Side-chain swaps in a minibinder for a GHMP kinase C-terminal domain-containing protein

The target is a GHMP kinase C-terminal domain-containing protein from Cytophagales.

Target sequence: MKTFVESEYEIHLDDSSSDFLHFVIKGPRTNFNISMKYWPQLRKLSSKYSSKGVLIHDMISHVEELTVSDYYSLASYVADAFKGIKQVYYREELPRLIKFAETVGLNKGLGSGGVFYTLDRAKAFLSAK

Starting binder: NSSSSSLSSAARRRERAIGEEALDIVERIMERHARANGGRPMSADEFVRLLFRVVRALRRLLA

Predicted structure:
């Protein structure tokens, strides 16, 4: 387990699985600006440790009001940055607009990923051949 | 500086609510469309374009 501490969040990386990297993001809150700090960091870290699939487990306590435009921009970035990388996102309580963010990702070519509602299903997806 | 990250908290809450209402409207349109046309689903691109059209319409109504 590796830990990367930033002022507004921390990232915990478990690279012990042969199938995927397991990221946990923790912090008191996120918004568009904070999300645009940790998503690029996740991409950079994923390139350092493996070409494995990537599980993003979002444990940030509070998601500030994200608009349709915010989700479009974030999903567009993630689709581009993780192109060709099997990537899934999991959070215990998903914001209503997450369905739109997932759709934008698919529209922009994030074909080997998605948003999952249980951690076990997210792990199973990443472990499938 | 057109980024939504520059909005006040109150403006951000309103924009989120508009997005949620737009999603509800689009989902109902998709259901009616599928029933009327024998089940061809809307493509992801069509969905995204329709959602932004509805968001713009709701902004005008609430302005």
């Amino acid at each position: 387990m590796k830990t990367f501490v930033e002022s507004e969040y921390e990232i915990h990386l478990d690279d012990s699985s042969s199938d995927f990297l397991h990221f946990v993001i923790k912090g008191p809150r996120t918004n568009f600006n904070i999300s645009m700090k940790y998503w690029p960091q996740l991409r950079k870290l994923s390139s350092k440790y493996s070409s494995k699939g990537v599980l993003i487990h979002d444990m940030i306590s509070h998601v500030e009001e994200l608009t349709v435009s915010d989700y479009y921009s974030l999903a567009s970035y993630v689709a581009d940055a993780f192109k060709g990388i099997k990537q899934v996102y999991y959070r215990e309580e998903l914001p209503r607009l997450i369905k739109f963010a997932e759709t934008v990702g698919l529209n922009k070519g994030l074909g080997s990923g998605g948003v999952f509602y249980t951690l076990d299903r997210a792990k199973a997806f990443l472990s499938a051949k | 500086n057109s980024s939504s990250s520059s909005l006040s908290s109150a403006a951000r809450r309103r924009e989120r609510a508009i997005g949620e209402e737009a999603l509800d409207i689009v989902e109902r349109i998709m259901e009616r469309h599928a029933r009327a046309n024998g089940g061809r689903p809307m493509s992801a691109d069509e969905f995204v374009r329709l959602l932004f059209r509805v968001v713009r319409a709701l902004r005008r109504l609430l302005a």

All structures and binding effects here come from computation rather than measurement.

1. The starting binder is the running best. Its Gly19, in helix 1, grazes target Val68 and Leu97, while Met30 makes no steady contact. Is the interaction likely to be reinforced by alanine in place of Gly19 and glutamate in place of Met30? Prediction: No, likely badly undermined. The candidate has no reliable docked position. Even a methyl group may crowd the space glycine leaves, though the new charge could also be responsible.

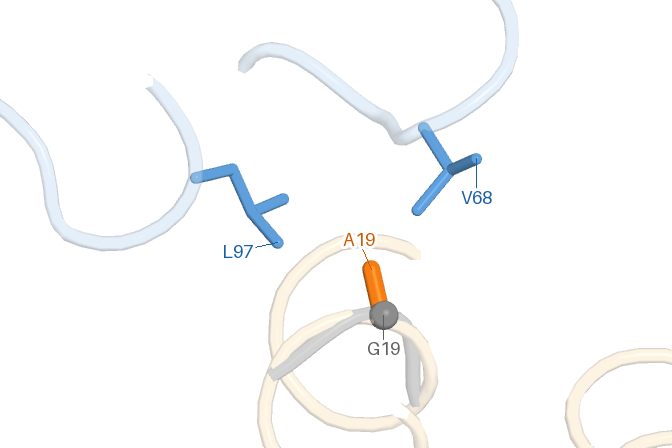
Alanine in place of Gly19, overlaid on the earlier pose near target Val68 and Leu97, with the old side chain gray, the new one orange and target residues blue. The close-ups each come from a single predicted structure, whose polar contacts are dashed; a bond that most other predictions lack is treated as absent in the text.

2. Binder Glu27, in helix 1, forms a salt bridge with target Lys99, and Val48, in helix 2, rests against target Phe100 and Val104. How do aspartate in place of Glu27 and isoleucine in place of Val48 rate as a modification to binding? Prediction: Very harmful, most likely. No convincing complex emerges. Aspartate keeps the charge but may be too short for the bridge, although the two swaps cannot be judged separately.

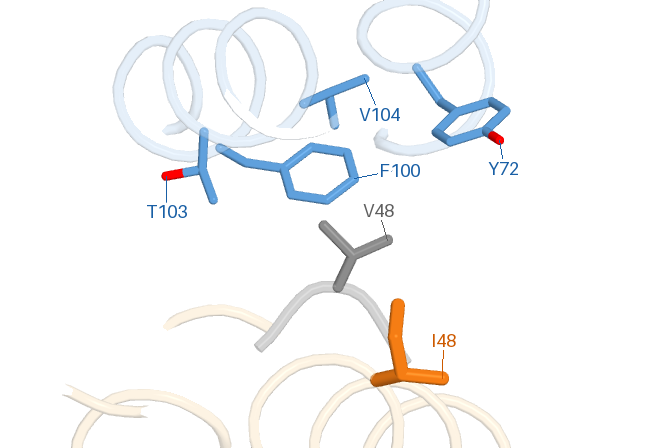
Isoleucine in place of Val48, overlaid on the earlier pose near target Tyr72, Phe100, Thr103 and Val104.

3. Binder Ser3, in the N-terminal loop, has no steady partner, Glu27 pairs with target Lys99, and Ala44, in helix 2, lies against target Asn107. Would a candidate with threonine in place of Ser3, aspartate in place of Glu27 and phenylalanine in place of Ala44 bind weaker than the running best, or stronger? Prediction: Much weaker, most likely. Its placement is uncertain. The shortened acid is again a suspect, as is a large ring where only a methyl group sat.

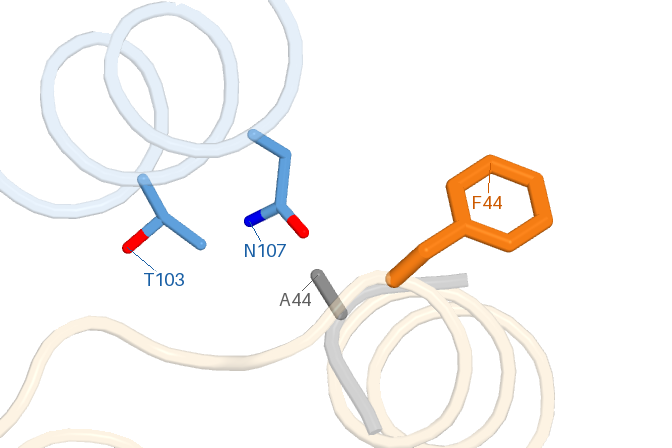
Phenylalanine in place of Ala44, with target Thr103 and Asn107.

4. Binder Arg16, in helix 1, lies along target Glu65 and forms a salt bridge with it, while Asp45, in helix 2, brushes target Asn107. Quick sanity check on glutamate in place of Arg16 and asparagine in place of Asp45: gain, loss, or wash? Prediction: A large loss. The model finds no dependable arrangement. Reversing the charge beside Glu65 plausibly turns attraction into repulsion, making it the likelier cause.

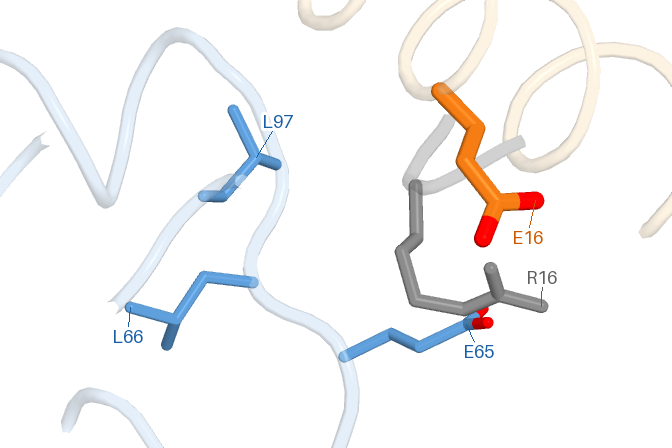
Glutamate in place of Arg16, with target Glu65, Leu66 and Leu97.

5. Binder Glu20, in helix 1, sits against target Arg96 and Leu97, and Val55, in helix 2, just reaches target Val68. Say we engineer in leucine in place of Glu20 and isoleucine in place of Val55. Gain, loss, or no real change in binding? Prediction: A heavy loss. No trustworthy pose results. Leucine may suit Leu97 but gives up a negative charge near Arg96, and the larger isoleucine could add crowding.

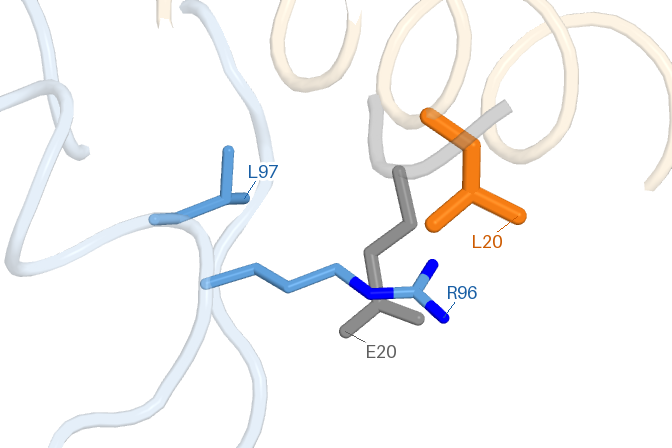
Leucine in place of Glu20, with target Arg96 and Leu97.

6. Binder Arg13, in helix 1, leans on target Glu65, and Val48 meets target Phe100 and Val104. Is the interaction likely to be reinforced by methionine in place of Arg13 and histidine in place of Val48? Prediction: No, likely severely undermined. The docking becomes unreliable. A polar ring may fit that hydrophobic patch poorly, and methionine removes a positive charge near Glu65.

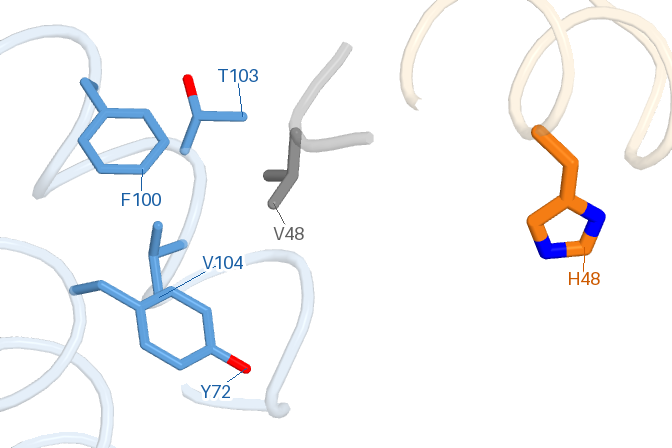
Histidine in place of Val48, overlaid on the earlier pose near target Tyr72, Phe100, Thr103 and Val104.

7. Along binder helix 1, Glu20 touches target Arg96 and Leu97, while Asp24 and Glu27 form salt bridges with target Arg96 and Lys99, respectively. How do glutamine in place of Glu20, serine in place of Asp24 and aspartate in place of Glu27 rate for binding? Prediction: Very harmful, most likely. No credible pose is found. Removing two acids and shortening another probably spoils the match to this positively charged stretch of the target.

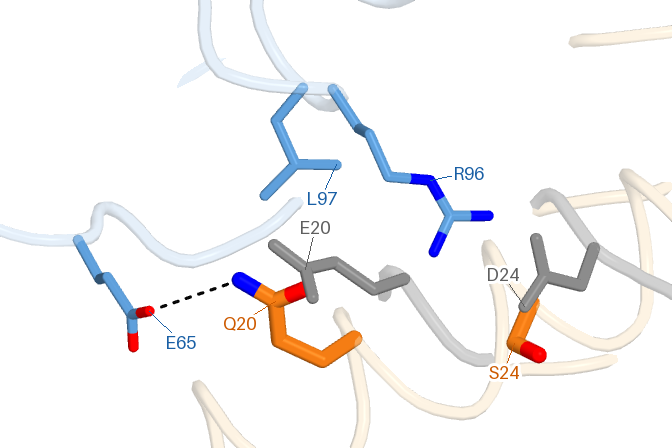
Glutamine in place of Glu20 and serine in place of Asp24, with target Glu65, Arg96 and Leu97.

8. Binder Ser5, in the loop, skims target Asn33, and Phe47, in helix 2, contacts target Phe100 and Thr103. Would leucine in place of Ser5 and tyrosine in place of Phe47 make binding weaker than in the running best, or stronger? Prediction: Probably neither; roughly equal. Leu5 has no steady partner, and Tyr47 keeps Thr103 but loses Phe100, suggesting that this ring-to-ring contact is dispensable. The starting binder remains the running best.

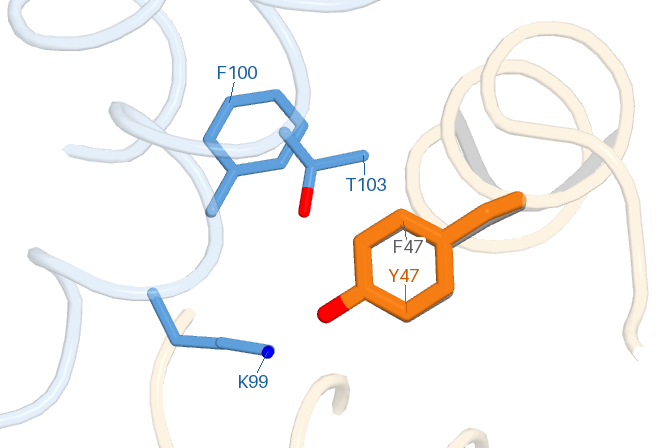
Tyrosine in place of Phe47, with target Lys99, Phe100 and Thr103.

9. Binder Ser2 and Ser3, in the loop, and Met30, in helix 1, all lack steady target contacts. Quick sanity check on proline in place of Ser2, threonine in place of Ser3 and alanine in place of Met30: gain, loss, or wash? Prediction: Gain, and this becomes the running best. None of the new residues engages the target steadily. Elsewhere, binder Leu51 picks up target Val68, and Phe47 leaves target Phe100. The effect may be indirect, through a small shift in how the binder sits.

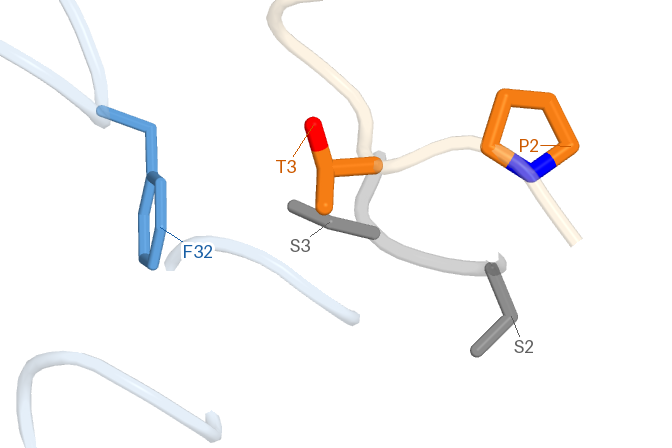
Proline in place of Ser2 and threonine in place of Ser3, with target Phe32.

10. Binder Glu46 and Val54, both in helix 2, have no steady partners on the target. Say we introduce threonine in place of Glu46 and threonine in place of Val54. Gain, loss, or no real change in binding? Prediction: Gain, so both swaps join the running best. Neither threonine makes steady contact, and the contacts do not explain the improvement.

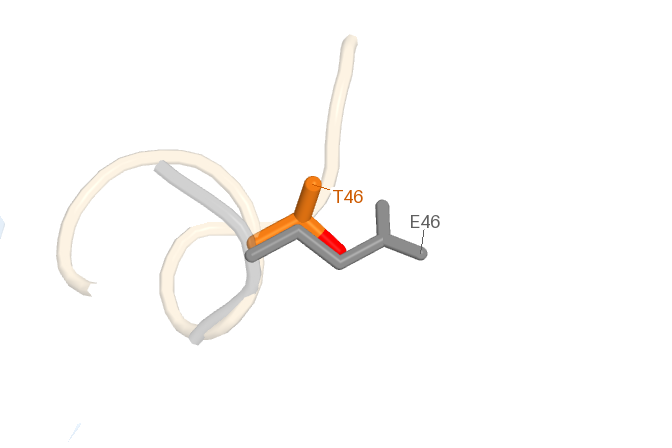
Threonine in place of Glu46, with no target residue near enough to draw.

11. In the running best, binder Asp45 has a backbone hydrogen bond with target Asn107, and Val48 touches target Tyr72, Phe100 and Val104. Is the interaction likely to be reinforced by glutamate in place of Asp45 and threonine in place of Val48? Prediction: No, likely left as is, and neither swap is kept. Glu45 only brushes Asn107, and Thr48 loses Val104. Binder Phe52 gains target Ser69, while binder Asn1 loses its backbone hydrogen bond to that residue. Threonine's valine-like shape may preserve enough of the packing.

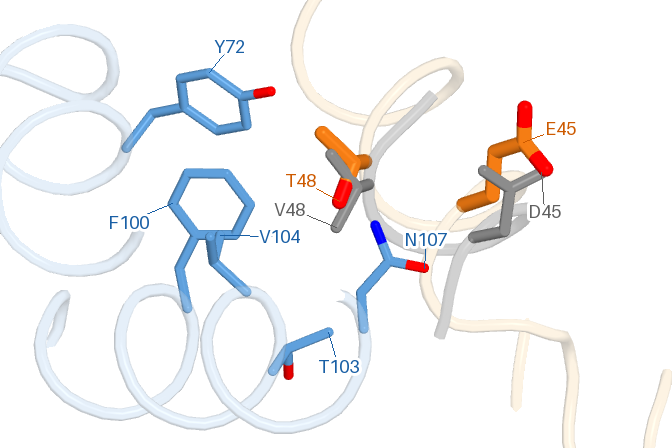
Threonine in place of Val48 and glutamate in place of Asp45, with target Tyr72, Phe100, Thr103, Val104 and Asn107.

12. Binder Glu20 and Leu23, in helix 1, both rest against target Arg96 and Leu97, and Asp24 forms a salt bridge with Arg96. How do lysine in place of Glu20, phenylalanine in place of Leu23 and glutamine in place of Asp24 rate for binding? Prediction: Very harmful, most likely. The candidate cannot be placed with confidence. Lysine could repel Arg96 just as the salt bridge is removed, and the ring may be too bulky.

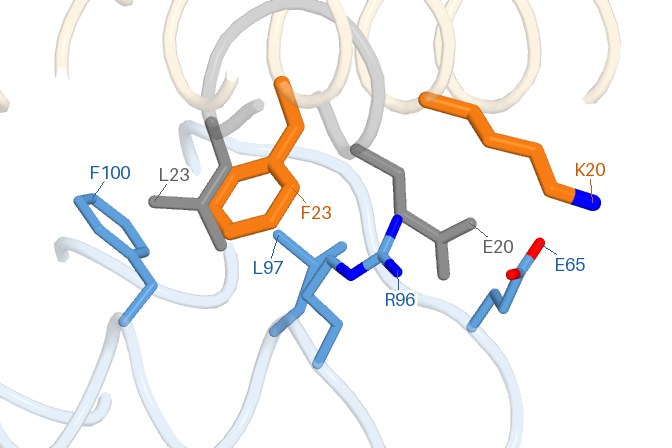
Phenylalanine in place of Leu23 and lysine in place of Glu20, with target Glu65, Arg96, Leu97 and Phe100.

13. Binder Asp45 holds target Asn107 through a backbone hydrogen bond, and Val48 meets target Tyr72, Phe100 and Val104. Would alanine in place of Asp45 and isoleucine in place of Val48 make binding weaker than in the running best, or stronger? Prediction: Stronger, most likely, giving a new running best. Ala45 keeps the hydrogen bond, and Ile48 adds target Thr103 and Asn107 to valine's contacts. Its extra carbon probably fills the patch better, though alanine may contribute. Isoleucine also appears in candidate 2, so that loss more likely reflects Asp27 or the different background.

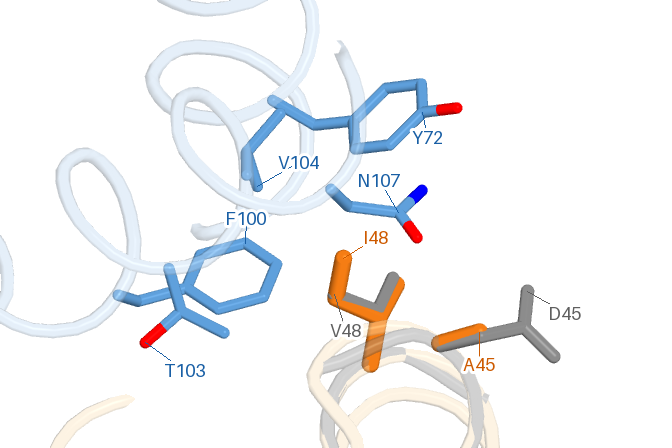
Isoleucine in place of Val48 and alanine in place of Asp45, with target Tyr72, Phe100, Thr103, Val104 and Asn107.

14. Binder Ser5 lightly touches target Asn33, and Leu51, in helix 2, lies against target Phe100. Quick sanity check on alanine in place of Ser5 and valine in place of Leu51: gain, loss, or wash? Prediction: Gain, and both enter the running best. Ala5 has no steady partner, while Val51 meets target Val68 as well as Phe100. Binder Leu23 gains Phe100 and Val55 settles against Val68, though Arg16 loses its salt bridge with target Glu65. The smaller side chain may let the helices sit closer to the target.

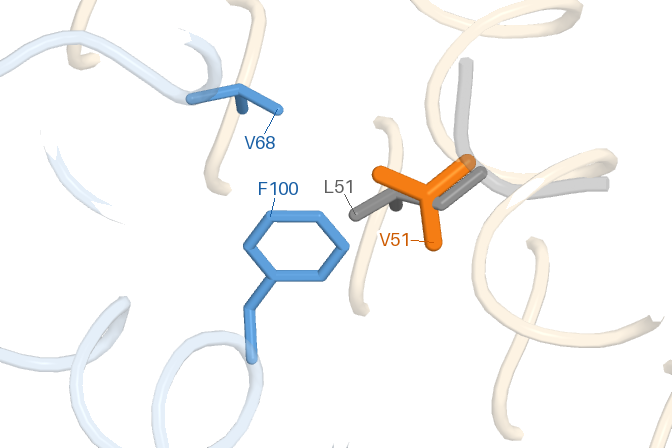
Valine in place of Leu51, with target Val68 and Phe100.

15. Binder Ala45 has the backbone hydrogen bond with target Asn107, and Val51 nestles against target Val68 and Phe100. Say we engineer in glutamine in place of Ala45 and histidine in place of Val51. Gain, loss, or no real change in binding? Prediction: A large loss. No reliable complex forms in the model. Position 45 accommodates the similarly sized glutamate in candidate 11, so a polar ring at hydrophobic position 51 is the likelier problem.

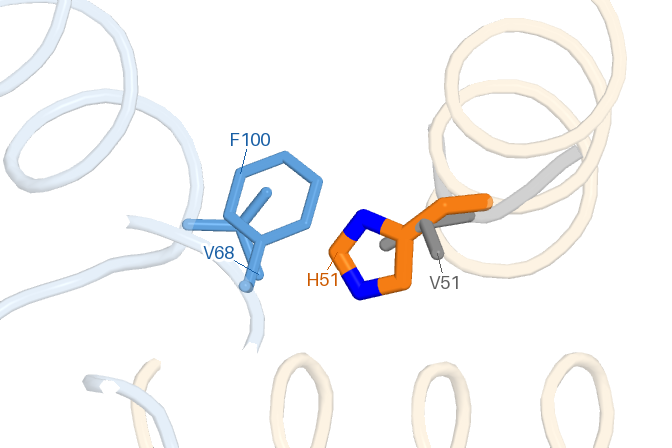
Histidine in place of Val51, overlaid on the earlier pose near target Val68 and Phe100.

16. Binder Pro2 now has a backbone hydrogen bond with target Thr67, and Thr3 grazes target Thr67, Ser69 and Asp70. Is the interaction likely to be reinforced by serine in place of Pro2 and serine in place of Thr3? Prediction: No, likely left as is, and the running best stands. Neither serine makes steady contact, and binder Asn1 and Ser4 lose backbone hydrogen bonds to target Ser69 and Asp70. Binder Arg12 gains contact with target Glu65, and Arg16 regains its salt bridge. These changes may offset each other, or the loop may contribute little.

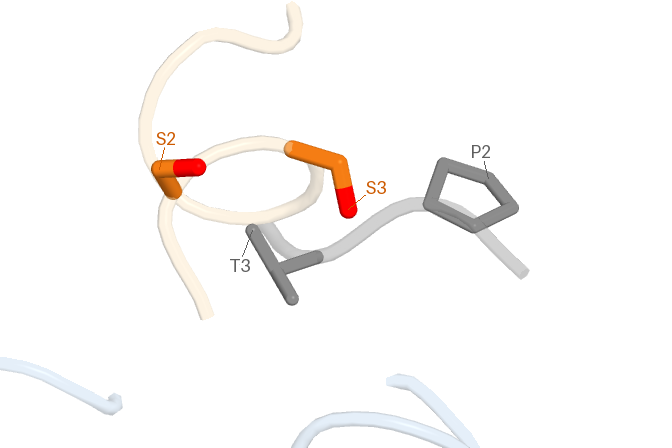
Serine in place of Pro2 and of Thr3, with the old binder overlaid on the new pose and no target residue near enough to draw.

17. Binder Glu15, in helix 1, rests against target Thr67, and Asp24 pairs with target Arg96. How do lysine in place of Glu15 and glutamate in place of Asp24 rate for binding? Prediction: Very harmful, most likely. Lys15 still touches Thr67, but Glu24 only skims Arg96. Binder Leu23 also loses Arg96, and the Asn1 and Ser4 backbone hydrogen bonds disappear, although Arg16 recovers its bridge to target Glu65. Another positive charge on this arginine-rich helix may unsettle the interface.

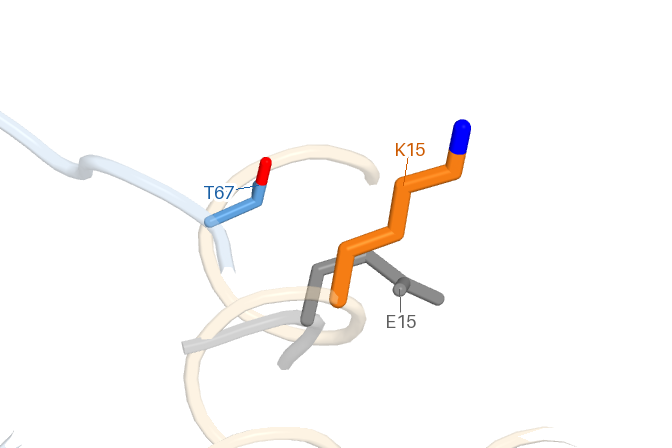
Lysine in place of Glu15, with target Thr67.

18. Binder Thr3 brushes target Thr67, Ser69 and Asp70, and Asp24 has its salt bridge with target Arg96. Would lysine in place of Thr3 and glutamate in place of Asp24 make binding weaker than in the running best, or stronger? Prediction: Probably neither; roughly equal, so neither is kept. Lys3 retains those light contacts and adds target Ser73, while Glu24 has no steady partner. Binder Leu23 loses target Arg96 and Phe100, Glu27 loses its bridge to Arg96, and Arg16 regains its bridge to target Glu65. Since Glu24 is tolerated here, Lys15 is the likelier cause of candidate 17's loss.

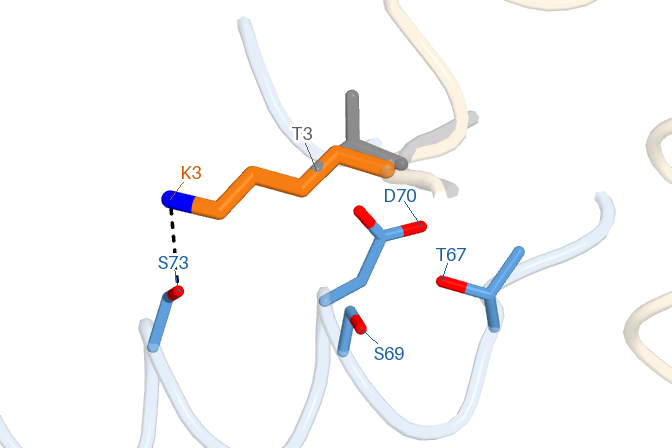
Lysine in place of Thr3, with target Thr67, Ser69, Asp70 and Ser73.

The overall best is candidate 14, which combines the swaps from candidates 9, 10, 13 and 14. It has a confidently modelled interface and is predicted to bind far better than the starting binder.

Final binder: NPTSASLSSAARRRERAIGEEALDIVERIAERHARANGGRPMSAATFIRLVFRTVRALRRLLA

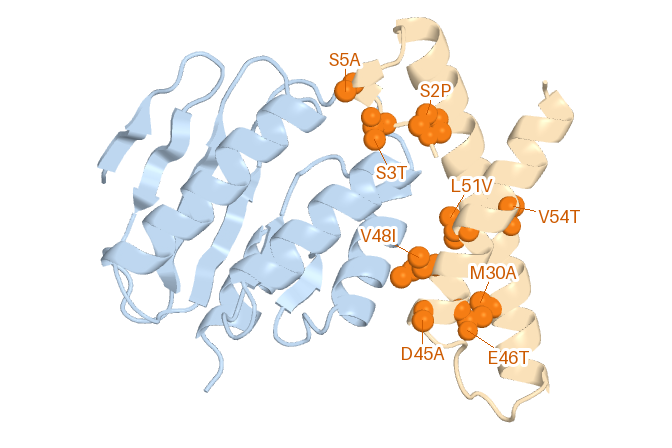
The whole final complex, with the target pale blue, the binder pale orange and side chains that differ from the start as orange spheres.

The predictions favor closely fitted hydrophobic side chains on binder helix 2. Ile48, Val51, Phe52 and Val55 together cover target Val68, Tyr72, Phe100 and Val104, helped by Leu23 from helix 1. Binder Phe47 meets target Thr103, and the small Ala44 and Ala45 sit at target Asn107.

On helix 1, they favor acids at binder positions 20, 24 and 27 near target Arg96, arginines at 13 and 16 beside target Glu65, and glutamate at 15 against target Thr67. Individual salt bridges can come and go, so the overall charge match may matter more. The N-terminal loop adds hydrogen bonds to target Thr67, Ser69 and Asp70 but appears tolerant of change.

The predictions argue against histidine at binder position 48 or 51, extra bulk at 19, 23 or 44, charge reversal at 15, 16 or 20, loss of the acid at 20, and a shorter acid at 27. Each warning is an inference, because every candidate carries more than one swap.